Shaping a minibinder for a SUI1 domain

The surface this binder covers, on a SUI1 domain-containing protein from Bacteroidota, is made mostly of loops. One long loop offers leucine, isoleucine and proline side chains along with exposed backbone, while nearby strands and turns present arginines and acidic residues.

The target sequence: MSSRKEREERVGICYSTNPDFKYETLQIEKPDTLPLHRQRLRVYKDARQRKGKIVTVVEGFVGKEEDLKELGKILKVKCGVGGSVKDDLIIIQGDRVAQVEALLADMKKEDAERQ

The starting design, a helical minibinder of 71 residues: SDAYYEMYYIYSKFRRLVKRYLDEDDDDIARDVLREIRDLIREMEGMPPSPDRDYFLRVMRAMLEEALRRR

This is the structural model for those sequences.
């Protein structure tokens, strides 16, 4: 069995590990960012393979990478912890599901009022 | 369009599950992940017919075929 890294890199024909770009015509373009109040975001905790550390994951964002990073930055700042953005996910350190859900609900309400 | 956003949502989850499938050492869990992957393809097949849907399906099927070959 190939290593996990090698398996991901081979499937990564869609992840741009292939310099030939023969699959360039098969790429899916990220759409324009959906307004926040229309995003269908799920928030859950995750402890897999993190040396006993728990993280809070925000899943379901649809839009451009820079807007995802901005949302992640806002959540990190408001939670006062570290985090990262990867694979259309926002990852926040700690078990903060309730806090993140409340923040997103407030931000969605504010976004809807501007519409 | 709203249909494109829905299709991208399905595709984004599909992409993450393919990575998980390849990364999973437990064959029983991998089989469960694979079933979920195939459910997402069926969900895309259920979207209204369009060139965008057909393109998403082409990409998704190619990714799954390669993943099955590598595992």

The binder meets the target with its first and third helices. Each mutant is built on the best design so far, the incumbent, and compared with it. All structures and binding effects here come from computation, not measurement.

Relative to the incumbent, Asp23Asn is predicted to leave the association with the target about the same. The binder shifts, but neither side chain makes steady contact from this spot on the first helix, so the charge seems to matter little. The starting design stays.

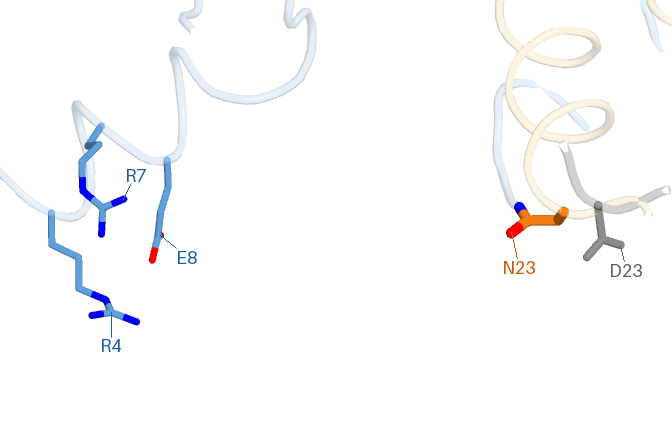
Asp23Asn, with the old side chain in gray, the new one in orange, and target residues Arg4, Arg7 and Glu8 in blue. Here and below, any dashes link polar atoms that lie close in one sampled model; the text follows the consensus of the predictions, so the two can differ.

With Arg16Lys, predicted binding goes down. On the first helix, the arginine forms a salt bridge with target Glu59, hydrogen bonds to the backbone of Asp87 and rests against both residues and Leu89. Lysine only leans on Glu59, and binder Tyr9 and Ser12 lose contacts too. Positive charge alone appears insufficient, perhaps because arginine's broad tip can reach several partners at once. Arginine stays.

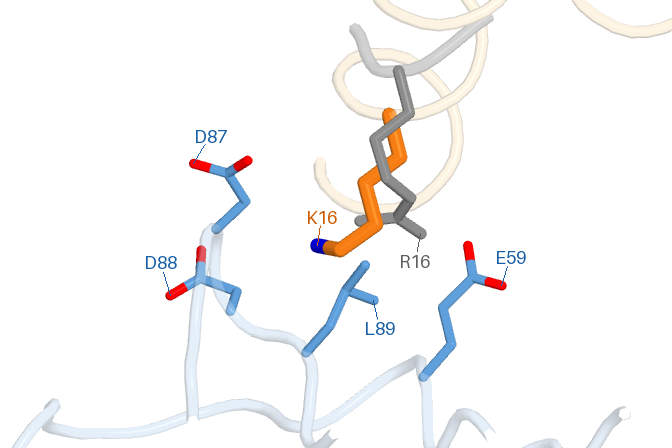
Arg16Lys beside target Glu59, Asp87, Asp88 and Leu89.

In the Asp25Tyr + Tyr55Ser + Met63Val mutant, the modelled interaction is roughly preserved. On the third helix, serine gives up Tyr55's contacts with target Leu26, Gln27 and Ile28, while Val63 settles against target Tyr23 and Leu26, where methionine had no steady contact. Binder loop position 25 stays off the interface. Gains and losses may cancel as the binder shifts, and the set is not kept.

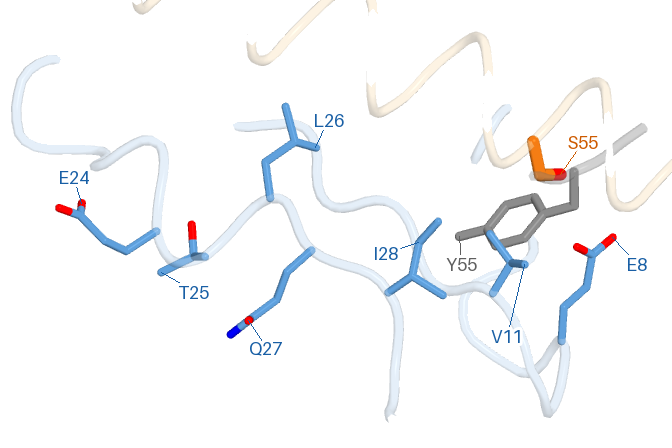
Tyr55Ser beside the target stretch from Glu24 to Ile28.

Tyr8Thr is worth a look, because it sharply impairs predicted binding. Tyr8, on the first helix, lies against target Ile28, Lys30 and Pro31 and hydrogen bonds to Asp88. Threonine is probably too short to do either job, although this discarded mutant has no reliable bound structure to inspect.

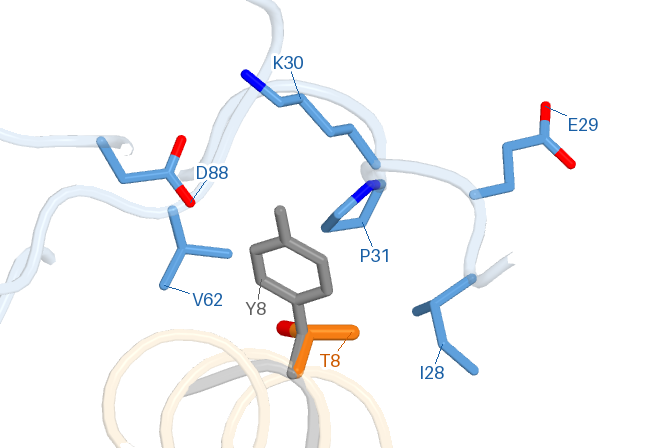
Tyr8Thr laid onto the earlier design's pose, with target Ile28, Lys30, Pro31 and Asp88.

Binding after Lys19Gln is expected to be about unchanged. The first helix loses a salt bridge to target Asp87, and glutamine finds no lasting partner. That bridge apparently contributes little, as is common for charge pairs that compete with water. The incumbent keeps its lysine.

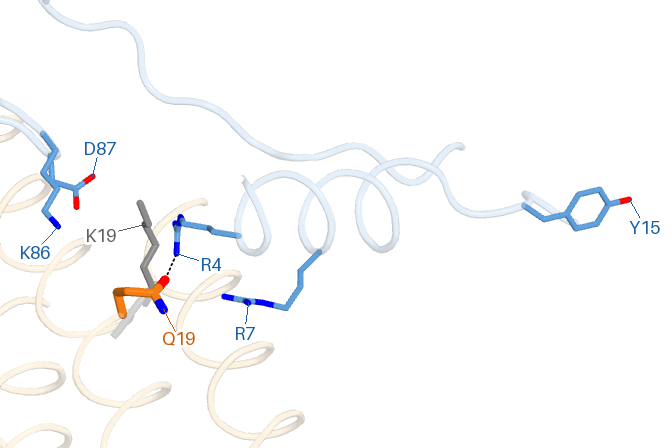
Lys19Gln with target Tyr15, Lys86 and Asp87.

The binder with Asp23Glu roughly matches the incumbent in predicted binding. The pose shifts, but the longer acid has no steady target contact either, and it is not adopted here.

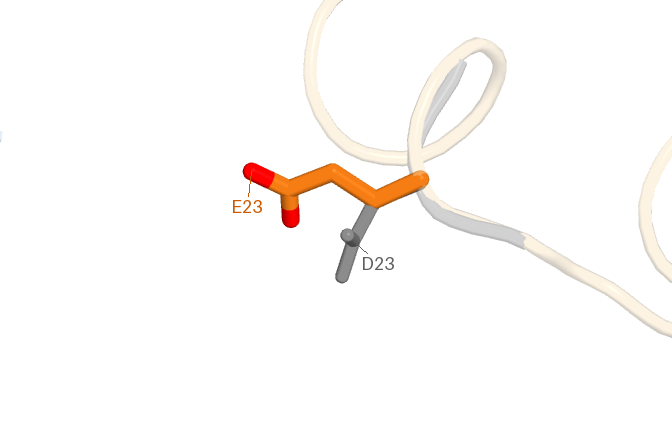
Asp23Glu, with the old binder laid onto the new pose and no target residue near enough to draw.

Relative to the incumbent, Tyr8Met + Val18Met + Glu66Met greatly weakens the computed association, and the binder can no longer be placed with confidence. Of the replaced residues, only Tyr8 had steady target contacts, and methionine lacks both its ring and its hydroxyl. Given the threonine result, position 8 is the likeliest cause, though the other substitutions may contribute. All three are dropped.

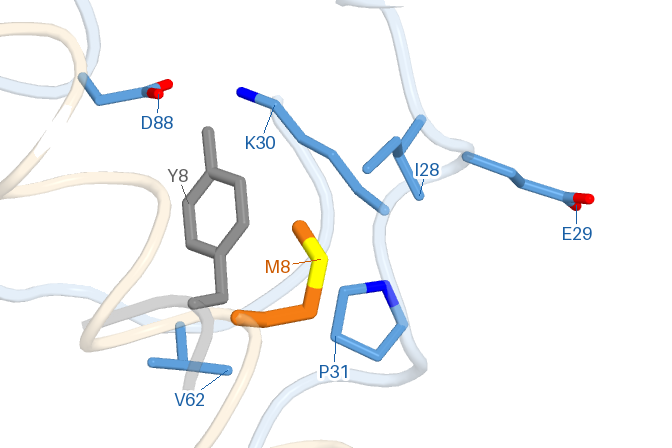
Tyr8Met among target Ile28, Lys30, Pro31 and Asp88.

With Tyr5Trp, predicted binding stays put. On the first helix, tryptophan reproduces the tyrosine's packing against target Pro31, Leu34 and Val62 and its hydrogen bond to the Asp32 backbone, and also reaches Arg38. The site seems to accept either aromatic side chain without rewarding the larger one, so tyrosine remains.

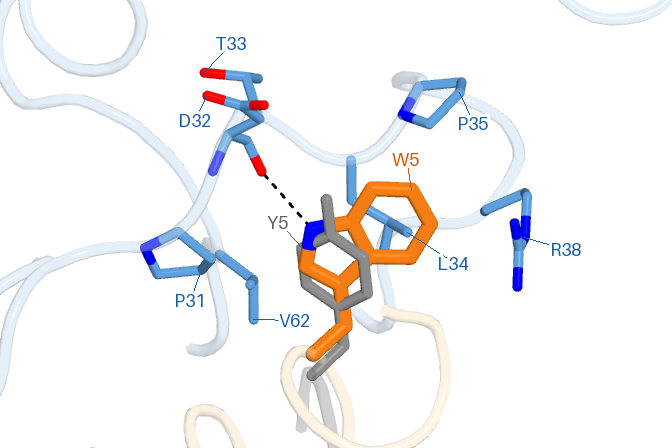
Tyr5Trp with target Pro31, Asp32, Leu34, Arg38 and Val62.

In the Leu22Met mutant, the computed interaction is essentially preserved. One hydrophobic side chain replaces another late in the first helix, and neither engages the target consistently. The incumbent stands.

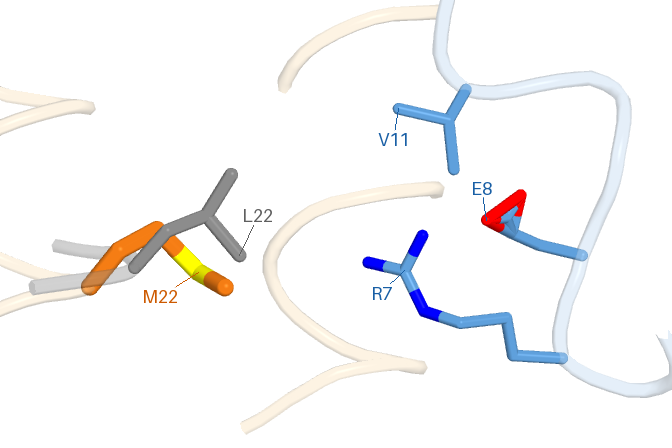
Leu22Met with target Arg7, Glu8 and Val11.

Tyr4Lys + Glu6Tyr + Arg20Glu is worth a look, because it hardly moves predicted binding despite three charge changes on the first helix. Lys4 loses the tyrosine's hold on target Pro31 and the Glu29 backbone, and Tyr6 only grazes target Arg40, where glutamate made a salt bridge. Glu20 removes a positive charge from beside target Arg48 but scarcely reaches it. These effects may offset each other or each be small. None is carried forward.

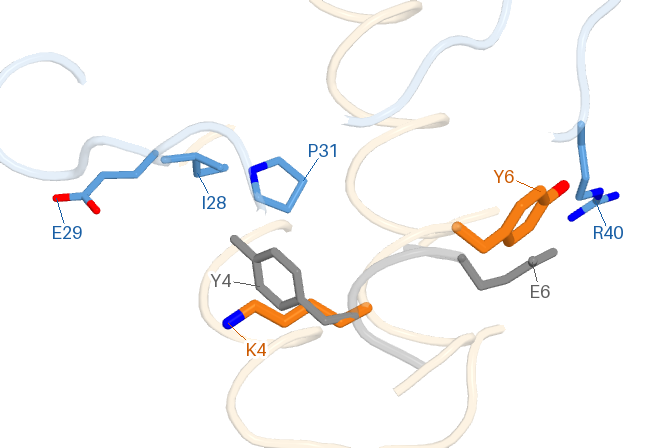
Tyr4Lys and Glu6Tyr with target Ile28, Glu29, Pro31 and Arg40.

Binding after Arg20Asp is predicted to fall. Removing a like charge near target Arg48 sounds helpful, but aspartate makes no steady contact, and the binder shifts, bringing its Glu66 against target Tyr15. The contacts do not explain the loss; aspartate's poor fit in helices is one possibility. Arg20 stays.

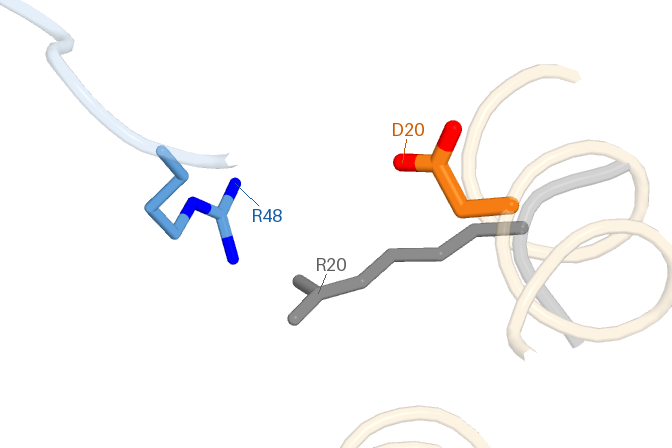
Arg20Asp with target Arg48.

The binder with Tyr9Val is predicted to outbind the incumbent. Tyrosine spreads from the first helix across target Arg40, Gly60 and Val62, whereas valine touches only Gly60. The binder shifts, and its Tyr4 and Tyr5 lose hydrogen bonds to the target backbone. Lost contacts do not account for a gain, but a compact side chain may let the helix sit more comfortably over the glycine. This mutant becomes the incumbent.

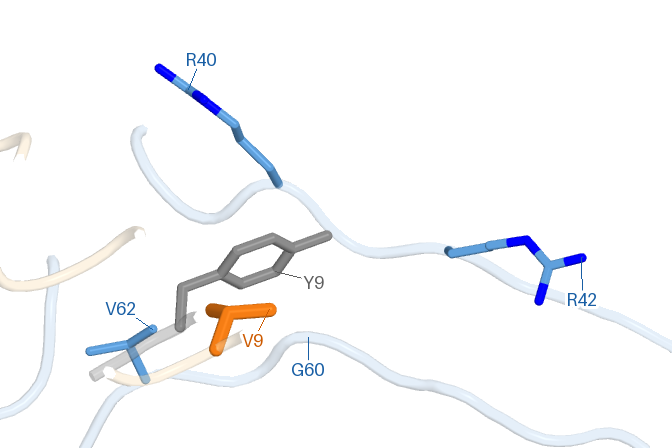
Tyr9Val with target Arg40, Arg42, Gly60 and Val62.

Relative to this new incumbent, Arg16Leu weakens the predicted association. Leucine rests against target Glu59 and Leu89 but cannot form the salt bridge to Glu59 or the hydrogen bond to the Asp87 backbone. Binder Ser12 also loses its bond to target Asp88, as it did with lysine at position 16. Both results suggest that arginine supports a polar network, and it is retained.

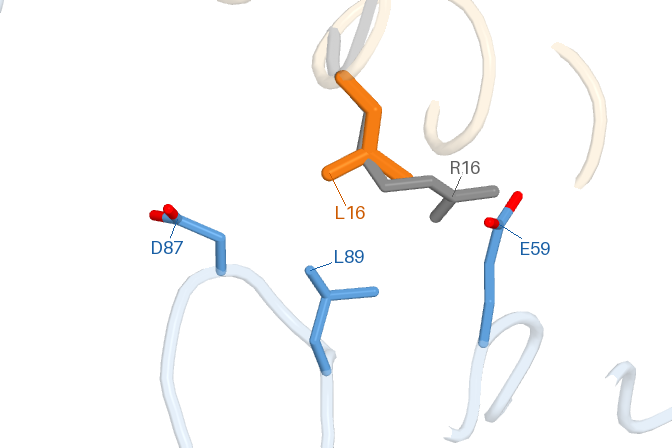
Arg16Leu, with the old binder laid onto the new pose, beside target Glu59, Asp87 and Leu89.

With Tyr11Leu + Arg16Gln + Phe56Met, predicted binding drops steeply, and no trustworthy pose emerges. In the incumbent, Tyr11 on the first helix and Phe56 on the third both press against target Ile28, while Arg16 holds the acidic patch. Disturbing both regions may be too much, but the blame cannot be divided among the substitutions. The set is rejected.

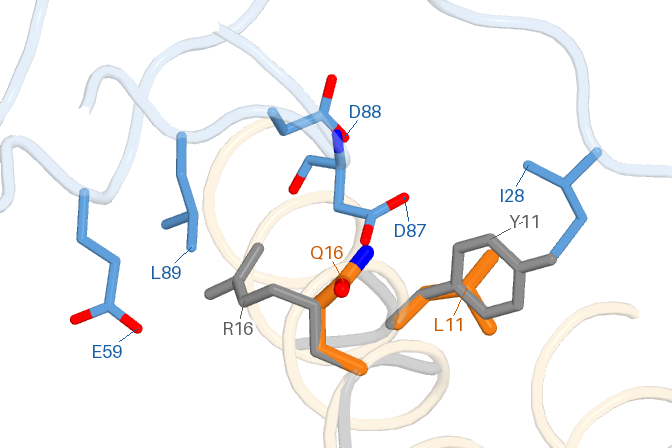
Arg16Gln and Tyr11Leu laid onto the earlier design's pose, with target Ile28, Glu59, Asp87 and Leu89.

In the Phe56Val mutant, the modelled interaction is much weaker. Valine still touches target Ile28, but the binder moves: its Tyr55 and Val59 come away from that isoleucine, and its Asp2 loses a salt bridge to target Arg38. The large ring probably helps position the whole hydrophobic cluster around Ile28, so phenylalanine stays.

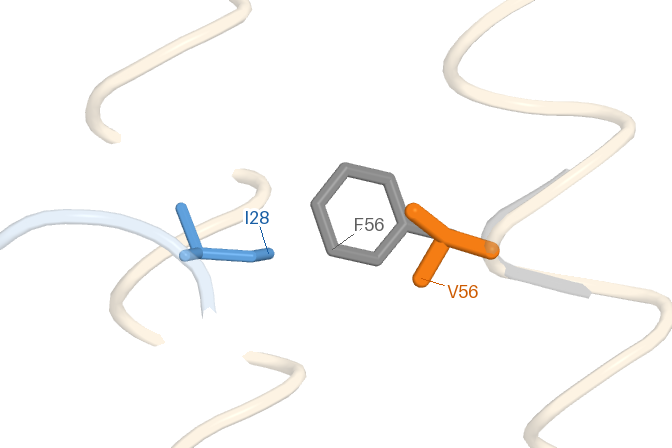
Phe56Val, with the old binder laid onto the new pose, beside target Ile28.

Met63His is worth a look, because it improves predicted binding. Where methionine had no steady partner, histidine nestles against target Tyr23 and Leu26 and hydrogen bonds to the Leu26 backbone. Binder Tyr11 also gains a bond to the backbone of target Ile28. A ring that can both pack and hydrogen bond seems well suited to this exposed stretch. Valine reached the same residues earlier without that bond, though other substitutions obscured its effect. His63 joins Val9 in the incumbent.

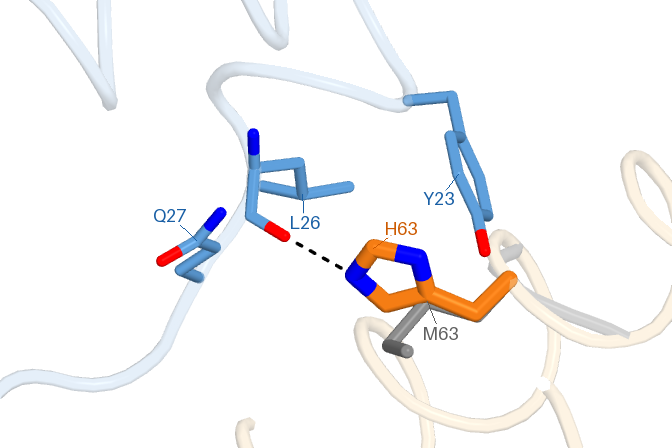
Met63His, with the old binder laid onto the new pose, beside target Tyr23, Leu26 and Gln27.

Binding after Asp2Glu + Asp23Glu + Met44Ile is predicted to improve. Glu2, at the start of the first helix, keeps the salt bridge to target Arg38 with a longer reach. Position 23 and position 44, on the second helix, remain without steady target contacts. The pose shifts, but the contacts offer no clear explanation. Asp23Glu alone was neutral earlier, and no single substitution can take the credit. All three are kept.

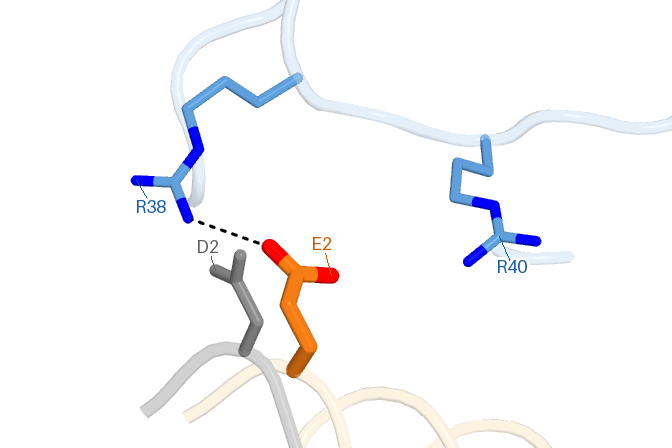
Asp2Glu with target Arg38 and Arg40.

The best design overall carries Asp2Glu + Tyr9Val + Asp23Glu + Met44Ile + Met63His. It is predicted to bind far better than the starting design, with a confidently modelled interface.

The final sequence: SEAYYEMYVIYSKFRRLVKRYLEEDDDDIARDVLREIRDLIREIEGMPPSPDRDYFLRVMRAHLEEALRRR

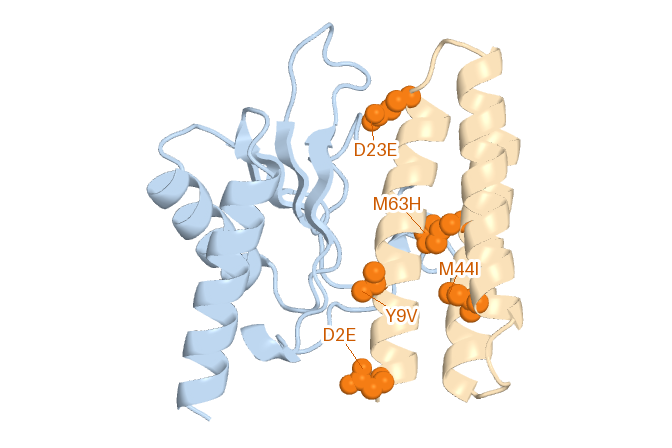
The final complex, with the target in pale blue, the binder in pale orange and the side chains that differ from the start as orange spheres.

Against this target, the predictions favor a binder that covers the hydrophobic loop while holding the acidic patch nearby. On the first helix, that means tyrosine at position 8 to span the loop and target Asp88, compact valine at 9 over target Gly60, and arginine at 16 to link target Glu59 with the Asp87 backbone. On the third helix, they favor phenylalanine at 56, joined by binder Tyr11, Tyr55 and Val59 around target Ile28, and histidine at 63 against target Tyr23 and the Leu26 backbone. The best design also keeps an acid at position 2 opposite target Arg38.

Binder positions 5, 19, 22 and 23 tolerate the modest changes tried. The predictions argue against shrinking the aromatic residues at 8 and 56, replacing Arg16 even with lysine, or putting aspartate at 20 simply because a target arginine lies close by.